Mutations in a nanobody against a Bacteroidota thioredoxin

Thioredoxin target: MKKILFLLLTVFTVSTACSHTPKSSVEVAQAEGSKVIHLTEAEFLQKVYDYKKNPDEWVFAGDKPAIVDFYATWCGPCRQVAPILEELAKEYDGKIVIYKIDTDKEQGLAAAFGIRSIPTILFIPQQGKPQVAQGALPKEELKKAIDEFLLGGK

Starting nanobody: QVQLVESGGGLVQAGDSLRLSCAASGRTPDIRAMAWFRQAPGKEREFVAAISGKSGKTYYADSVRGRFTISKDNAKNTVNLRMNSLKSEDTAIYYCAANTTITFGSVYDAEAYDYWGQGTQVTVSS

Folding the sequences together gives this model.
């Protein structure tokens, strides 16, 4: 009679060992190699330019040259340039940082910068003023801008 | 969406003072900075002075520092340029400028401004 009660307790303790969740596999998949970083307005202030603190002059907050892609999900040309930027973010890892900003989600930021056409792509050198390109660029033109403008042709 | 109208230009003698005003209308709460630029005959447009819309911080070209004062009157949506100790080299068309969006220049750069007035003539005779 006591043997049956101990058997039931043993089965119950074995079932608690199955509470370990595989949630880590989802987070690993999210880190699978995309190097393009999505920004909110708050993150843009921290990582790129705090235009609320420095409204009268450009002050870059980053420690590496950057690209910022203002896009929307419905934009055909934006979808054409997106995979190229993913490739370049990997190719230039450690040398530049590539950001994306969804203009539909970050409407205040897009309005503050007067974004009226997409994609709008900022090329932000470590020193000096950014350069702006409007429209999709082929990979060759993007690489040229990185090598010659962001990295100084070194 | 923003209109700028300058006034107060005219003919004065060297050593005189003059006050320019710029009245802003339309979406005036969106204005981030206002500035004065000038263009003398045969010269490029040059920066004179700017004032930040929120902080009230002021900026001056070296050629006018200590002689000119930029100020704003938020109640009237106006920016003023008081010009003291005028010289013949101050003769120019003076333009009011404003921006409503963040730009990648500074308040010194003409490219930082997306709205411009039509200008007012200042002539300083000897």
């Amino acid at each position: 009679m006591k043997k049956i009660l101990f058997l039931l307790l043993t089965v119950f303790t074995v079932s608690t060992a199955c509470s370990h969740t595989p949630k880590s596999s989802v987070e690993v998949a999210q880190a699978e190699g995309s190097k393009v970083i999505h920004l909110t307005e708050a993150e843009f202030l921290q990582k790129v330019y705090d235009y609320k603190k420095n409204p009268d002059e450009w002050v870059f907050a980053g420690d590496k040259p950057a690209i910022v892609d203002f896009y929307a999900t419905w934009c055909g040309p934006c979808r054409q340039v997106a995979p190229i930027l993913e490739e370049l973010a990997k190719e230039y890892d450690g040398k530049i940082v590539i950001y994306k900003i969804d203009t539909d989600k970050e409407q205040g930021l897009a309005a503050a910068f007067g974004i009226r056409s997409i994609p709008t792509i900022l090329f932000i050198p470590q020193q000096g003023k950014p350069q702006v390109a409007q429209g999709a660029l082929p990979k060759e033109e993007l690489k040229k801008a990185i090598d010659e403008f962001l990295l100084g042709g070194k | 969406q923003v209109q700028l109208v300058e006034s107060g230009g005219g003919l004065v003698q060297a050593g005189d003072s003059l006050r320019l005003s710029c009245a802003a209308s339309g979406r005036t709460p969106d204005i981030r900075a206002m500035a004065w630029f000038r263009q003398a005959p045969g010269k490029e447009r040059e920066f004179v002075a700017a004032i930040s819309g929120k902080s009230g911080k002021t900026y001056y070209a070296d050629s006018v520092r200590g002689r000119f004062t930029i100020s704003k009157d938020n109640a009237k949506n106006t920016v003023n340029l008081r010009m003291n100790s005028l010289k013949s080299e101050d003769t120019a068309i003076y333009y009011c400028a404003a921006n409503t969006t963040i730009t990648f220049g500074s308040v010194y750069d003409a490219e930082a401004y997306d709205y411009w007035g039509q200008g007012t003539q200042v002539t300083v005779s000897s």

The site has two parts. A largely hydrophobic surface, including target Tyr49, Tyr51, Trp58, Phe113, Leu122, Pro130 and Val132, receives Ile102 and Phe104 from the nanobody's CDR3. A target loop running through Pro55, Asp56 and Glu57 meets CDR2, whose Ser52 and Tyr59 hydrogen-bond to Asp56. Target Lys129 also pairs with nanobody Asp109.

All structures and outcomes here come from computational prediction, not from measurement. Every mutation is in the nanobody, and each mutant is built on and compared with the baseline, the best design up to that point.

Mutant 1. Thr101→Ser with Ile102→Leu is predicted to diminish binding. In the baseline, Thr101 rests against target Phe113 and Gly114, while Ile102 fits among target Tyr49, Tyr51, Ala112 and Phe113. The mutant cannot be placed reliably. Both mutations remove branching next to the backbone, which may matter for fit, but their effects cannot be separated.

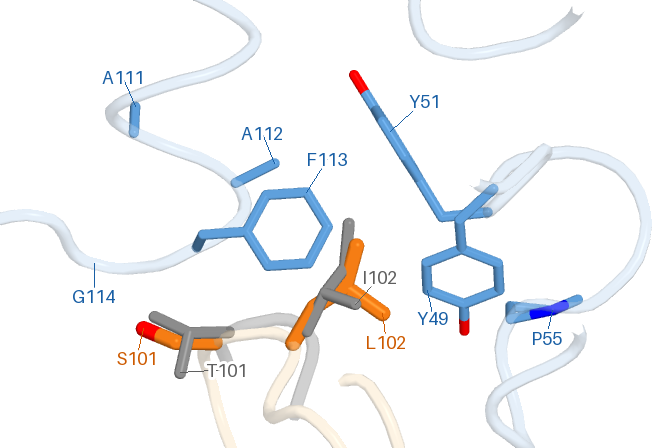
Ile102→Leu and Thr101→Ser, with old side chains gray, new ones orange, and target residues including Tyr49, Tyr51 and Phe113 blue. Each close-up shows one of several predicted models, with close polar atoms joined by dashes; the discussion ignores those that don't recur across predictions.

Mutant 2. With Ala33→Lys and Ser55→Thr, predicted binding is stronger. Ala33 in CDR1 has no steady contact, whereas lysine forms a salt bridge with target Asp56 and hydrogen-bonds to the backbone of Pro55 and Asp56. In CDR2, Thr55 turns a glancing contact with Asp56 into a hydrogen bond. These gains apparently outweigh nanobody Val107 losing its hold on Asp56. Both mutations enter the baseline.

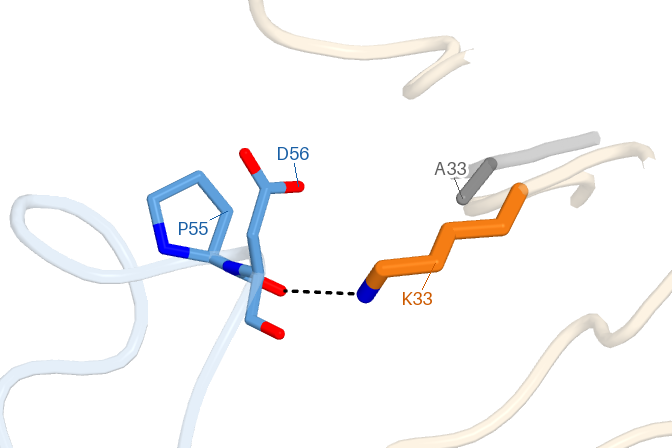
Ala33→Lys beside target Pro55 and Asp56.

Mutant 3. Lys33→Ile and Thr55→Ser give a nanobody predicted to bind more weakly. Isoleucine still touches target Asp56, but its hydrocarbon side chain cannot supply lysine's salt bridge or hydrogen bonds. Ser55 keeps the hydrogen bond to Asp56 here, making position 33 the likelier cause.

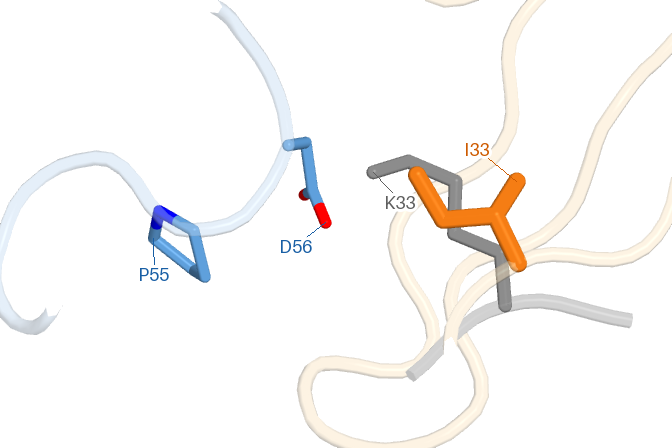
Lys33→Ile beside target Pro55 and Asp56.

Mutant 4. Pairing Ser52→Thr with Ile102→Val weakens predicted binding. Thr52 lies against target Asp56 without serine's hydrogen bond, and nanobody Lys33 loses its salt bridge to the same residue. Val102 keeps isoleucine's partners, including the backbone hydrogen bond with target Ala112. Disruption around Asp56 is a plausible cause, though the smaller valine may contribute.

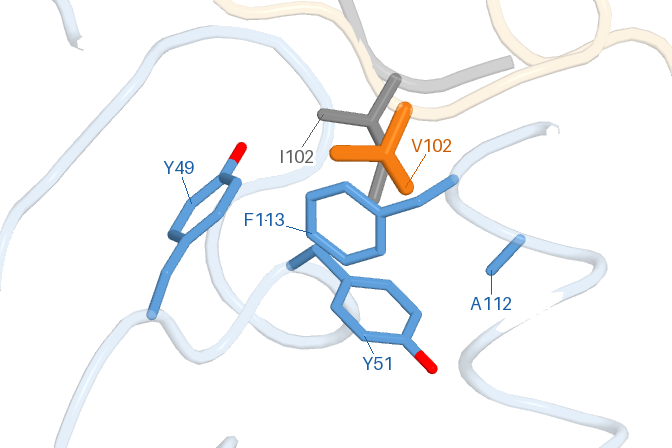
Ile102→Val among target Tyr49, Tyr51, Ala112 and Phe113.

Mutant 5. For Lys33→Arg with Phe104→Met, predicted binding is weaker. Arginine preserves the salt bridge with target Asp56 but loses the hydrogen bonds to the loop's backbone. Met104 still meets target Trp58, Phe113 and Pro130, exchanging Val132 for Leu122. A flexible chain may fill this aromatic recess less well than a ring, although either mutation could be responsible.

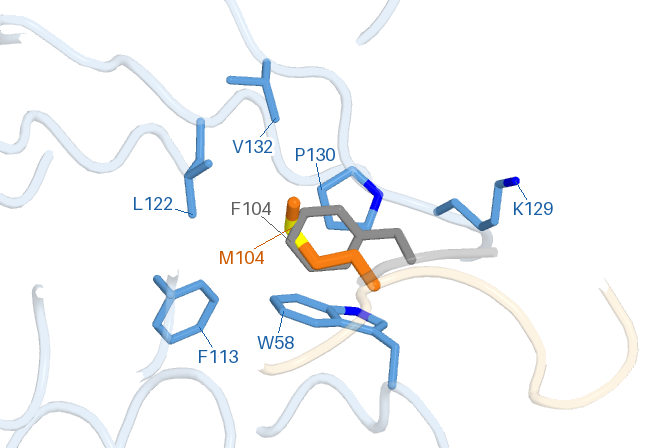
Phe104→Met with target Trp58, Phe113, Leu122, Pro130 and Val132.

Mutant 6. Together, Ser52→Thr, Ile102→Val and Phe104→Arg are predicted to diminish binding sharply. No dependable pose emerges. Only Arg104 distinguishes this design from mutant 4, suggesting that the further loss comes from putting a charge where phenylalanine sits among target Trp58, Phe113, Pro130 and Val132.

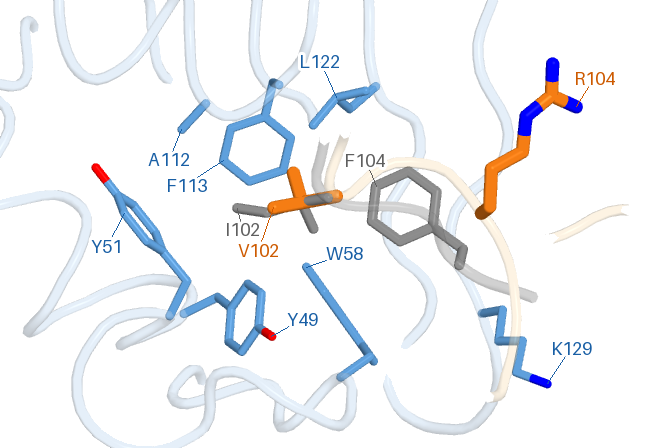
Ile102→Val and Phe104→Arg overlaid on the baseline pose, with target Tyr51, Trp58 and Phe113.

Mutant 7. Thr55→Ile, Phe104→Met and Ser106→Gly make predicted binding much weaker. The mutant's placement is uncertain, so only the old contacts offer clues. Isoleucine cannot reproduce the Thr55 hydrogen bond to target Asp56, and methionine removes the ring beside target Trp58. Ser106 only grazes target Lys129, but glycine there may loosen CDR3.

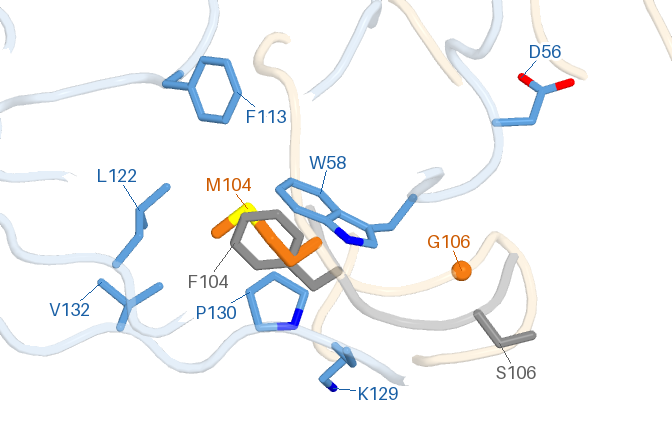
Phe104→Met and Ser106→Gly with target Asp56, Trp58, Phe113 and Lys129.

Mutant 8. A nanobody carrying Arg32→Gly, Ile102→Phe and Ser106→Val is predicted to bind far more weakly. Its new contacts cannot be assigned with confidence. In the baseline, Arg32 and Ser106 only brush the target, while Ile102 nestles against target Tyr49, Tyr51 and Phe113. Crowding by the larger Phe102 is one possible explanation.

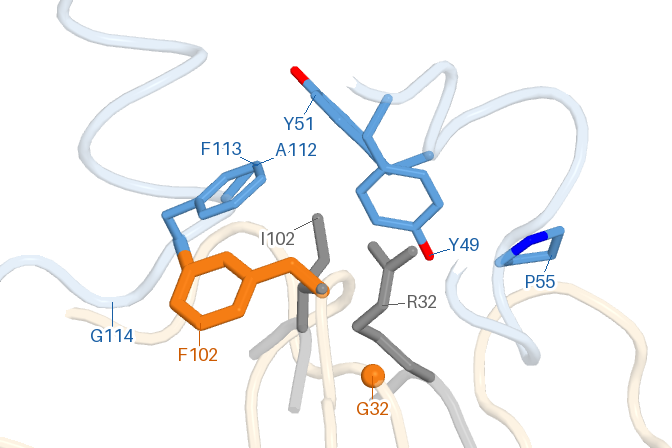
Ile102→Phe and Arg32→Gly with target Tyr49, Tyr51, Pro55 and Phe113.

Mutant 9. With Thr101→Val, Ile102→Arg and Phe104→Met, predicted binding falls steeply. All three original residues contact target Phe113, and the mutant has no convincing pose. A long, charged arginine seems poorly suited to isoleucine's hydrophobic seat, and losing the Phe104 ring may add to the cost. The effect of Val101 cannot be read from this combination.

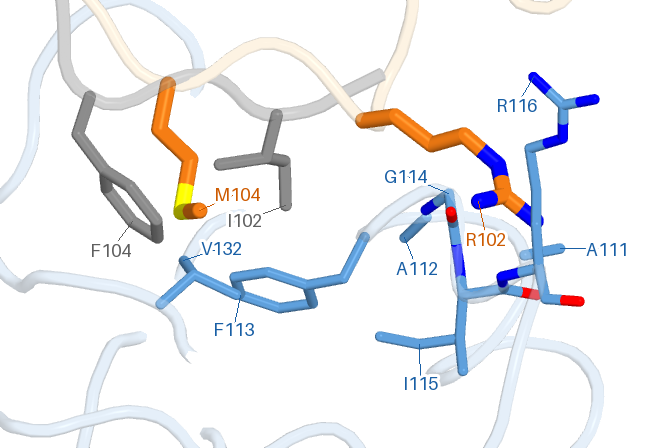
Phe104→Met and Ile102→Arg overlaid on the baseline pose, with target Ala112, Phe113, Arg116 and Val132.

Mutant 10. Ser52→Arg, Tyr59→Phe and Thr101→Phe are predicted to diminish binding greatly. The two CDR2 mutations each remove a hydroxyl that hydrogen-bonds to target Asp56, while Phe101 brings bulk to a position close against target Phe113 and Gly114. Lost bonds and crowding could both matter, but the modelled complex is too uncertain to tell.

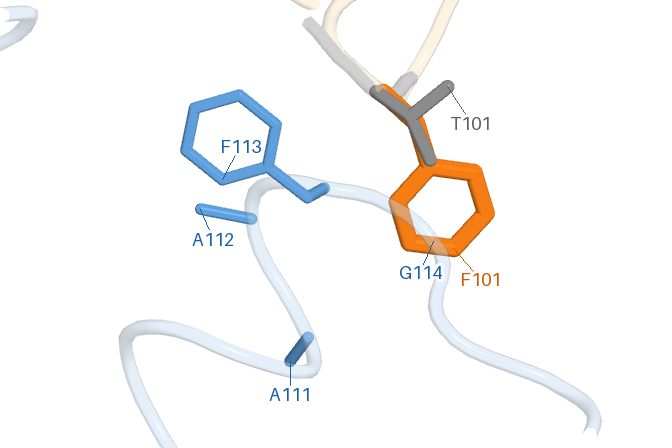
Thr101→Phe overlaid on the baseline pose, with target Ala111 through Gly114.

Mutant 11. Thr101→Val with Ser106→Asp is predicted to boost binding. Val101 keeps threonine's contacts with target Phe113 and Gly114, and Asp106, like serine, only skims target Lys129, so the contacts do not explain the gain. Valine offers a similar shape without the hydroxyl, which may suit the neighbouring ring, and aspartate may feel the lysine's positive charge. Both mutations are carried forward.

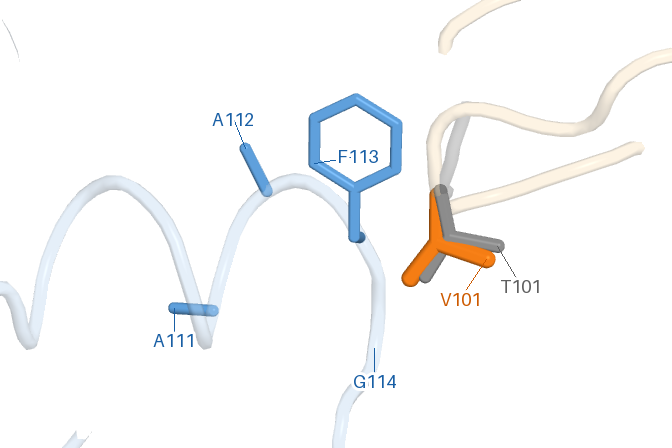
Thr101→Val beside target Ala111, Ala112, Phe113 and Gly114.

Mutant 12. Adding Gly105→Pro, Tyr108→Asp and Ala110→Pro yields a nanobody predicted to bind more tightly. Position 105 remains in marginal contact with target Lys129, and positions 108 and 110 have no steady partner before or after. Elsewhere, nanobody Thr55 gains packing against target Asp56 as Lys33 loses it, and nanobody Ile102 recovers contact with target Tyr49. The benefit may be indirect, perhaps through prolines stiffening CDR3. All three join the baseline.

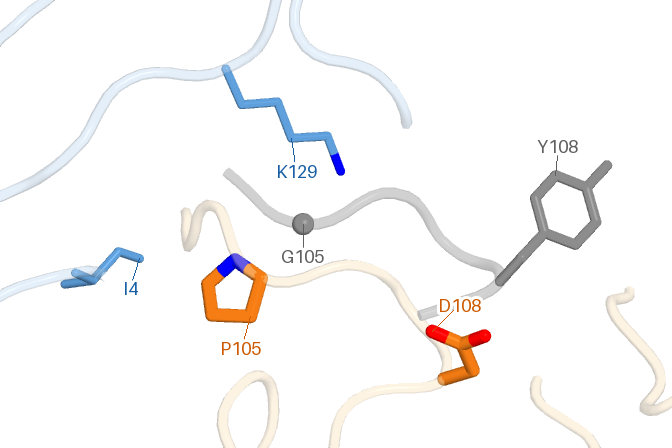
Gly105→Pro and Tyr108→Asp with target Ile4 and Lys129.

Mutant 13. After Lys54→Ser and Asp114→Gln, predicted binding is weaker. Lys54 in CDR2 lies against target Pro55, which the shorter serine scarcely reaches, and nanobody Arg32 loses a hydrogen bond to that proline's backbone. Nanobody position 114 has no steady contact in either form. The losses at Pro55 may be the cause, even though nanobody Lys33 regains a salt bridge with target Asp56.

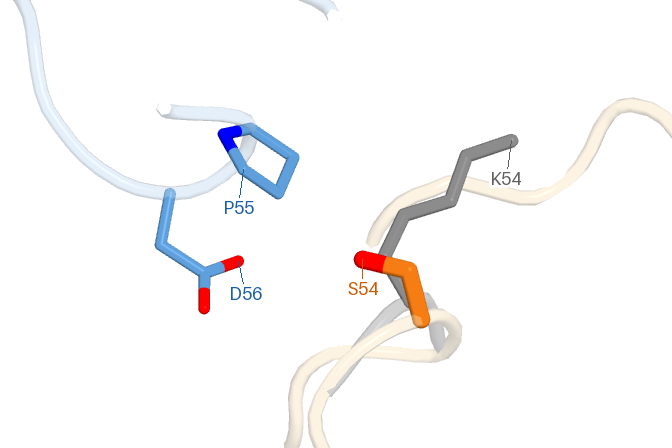
Lys54→Ser beside target Pro55 and Asp56.

Mutant 14. Ser52→Phe with Phe104→Ala leaves predicted binding far weaker. No trustworthy pose results. Alanine is probably too small to span target Trp58, Phe113, Leu122, Pro130 and Val132 as Phe104 does, and Phe52 replaces a hydrogen-bond donor to target Asp56 with a bulky ring. Both parts of the site are likely to suffer.

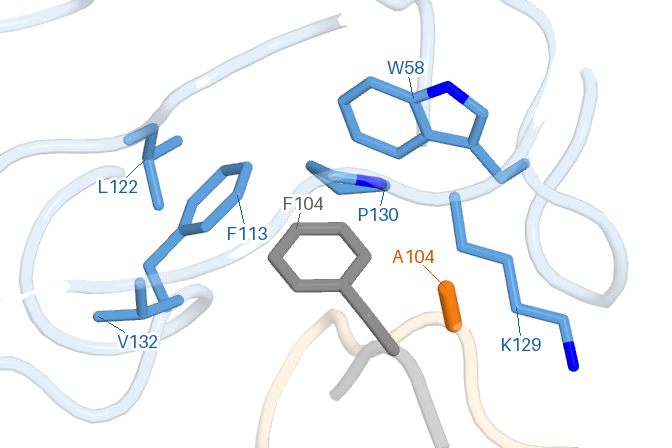
Phe104→Ala with target Trp58, Phe113, Leu122, Pro130 and Val132.

Mutant 15. Combining Ile102→Ala and Phe104→Tyr is predicted to diminish binding severely. The nanobody shifts on the target. Ala102 keeps the backbone hydrogen bond with target Ala112 but no longer packs against it or Tyr49. Tyr104 loses phenylalanine's hydrophobic contacts and backbone hydrogen bond to target Lys129, merely grazing Pro130. The recess may not accommodate an added hydroxyl, though shrinking residue 102 could also drive the shift.

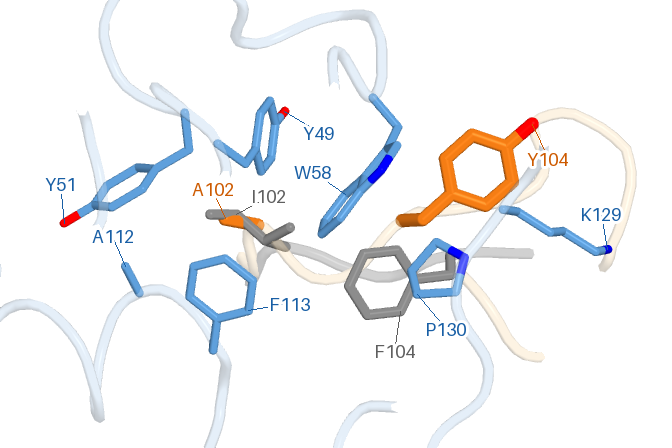
Ile102→Ala and Phe104→Tyr with target Tyr49, Tyr51, Trp58, Phe113 and Pro130.

Mutant 16. With Ile102→Asn, Phe104→Tyr and Glu111→Ser, the nanobody is predicted to bind much more weakly. Its position on the target is unresolved. Nanobody Glu111 has no steady contact to lose, so the likelier cause is added polarity at the two residues that cover the hydrophobic surface around target Phe113.

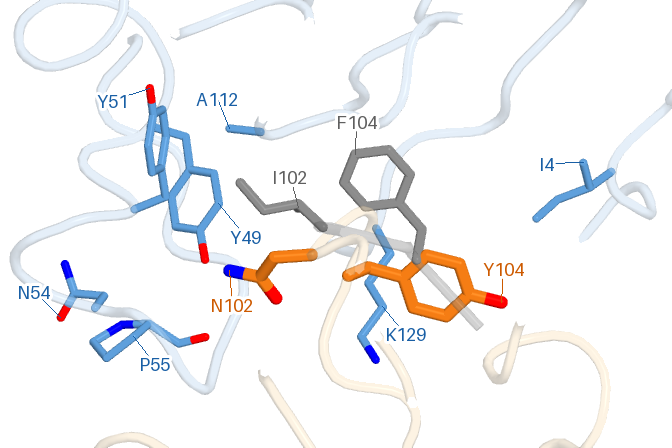
Phe104→Tyr and Ile102→Asn overlaid on the baseline pose, with target Tyr49, Tyr51, Ala112 and Lys129.

Mutant 17. Lys33→Arg with Phe104→Gln brings a large drop in predicted binding. The model settles on no reliable arrangement. Lys33 touches target Pro55 and Asp56 only lightly in this baseline, whereas Phe104 fills the hydrophobic recess. Mutant 5, on an earlier baseline, pairs Arg33 with methionine at a smaller predicted cost, which points toward the polar glutamine.

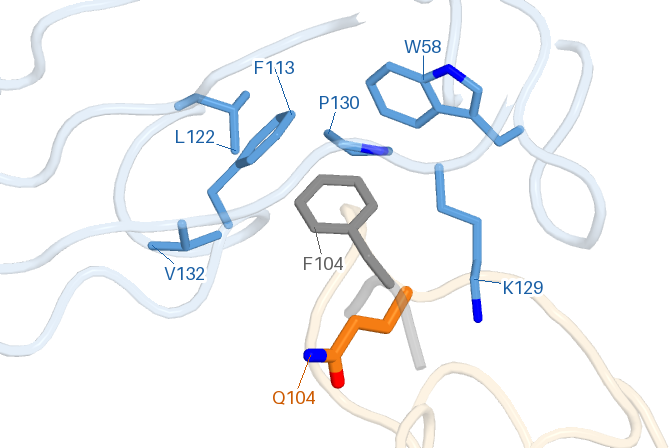
Phe104→Gln with target Trp58, Phe113, Leu122, Pro130 and Val132.

The best design overall is mutant 12, carrying Ala33→Lys, Ser55→Thr, Thr101→Val, Gly105→Pro, Ser106→Asp, Tyr108→Asp and Ala110→Pro. Its predicted binding is far stronger than that of the starting nanobody, and its interface is modelled with moderate confidence.

Final nanobody: QVQLVESGGGLVQAGDSLRLSCAASGRTPDIRKMAWFRQAPGKEREFVAAISGKTGKTYYADSVRGRFTISKDNAKNTVNLRMNSLKSEDTAIYYCAANTVITFPDVDDPEAYDYWGQGTQVTVSS

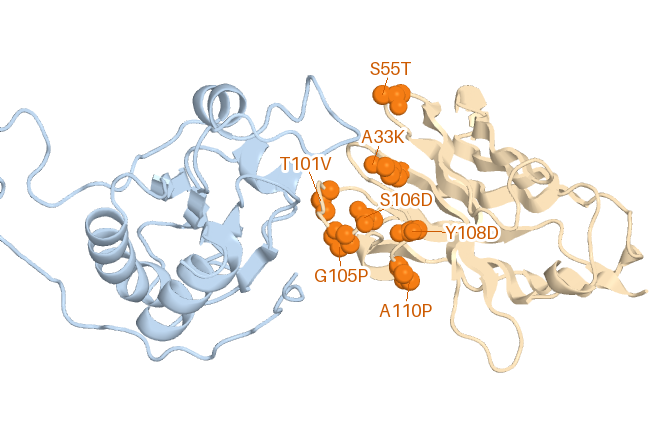
The whole final complex, with the target pale blue, the nanobody pale orange and side chains that differ from the start as orange spheres.

The predictions favor a hydrophobic CDR3 core around target Phe113. That means a compact, branched residue such as valine at nanobody position 101, isoleucine at 102 with its backbone bonded to target Ala112, and phenylalanine at 104 in the recess beside target Trp58. Every mutant altering 102 or 104 has weaker predicted binding, although each carries more than one mutation.

Around this core, they favor polar and charged partners. In the final model, nanobody Ser52 and Thr55 hydrogen-bond to target Asp56, while nanobody Arg32 and Lys54 hold target Pro55. Salt bridges join nanobody Lys57 to target Glu57 and nanobody Asp106 to target Lys129. Nanobody Lys33, Pro105, Asp108 and Pro110 belong to favored combinations but end up with little direct contact.

The predictions argue against charge, polarity or a marked change of size at nanobody positions 102 and 104, against bulky residues at 52 and 101, and against removing the CDR2 hydroxyls that face target Asp56.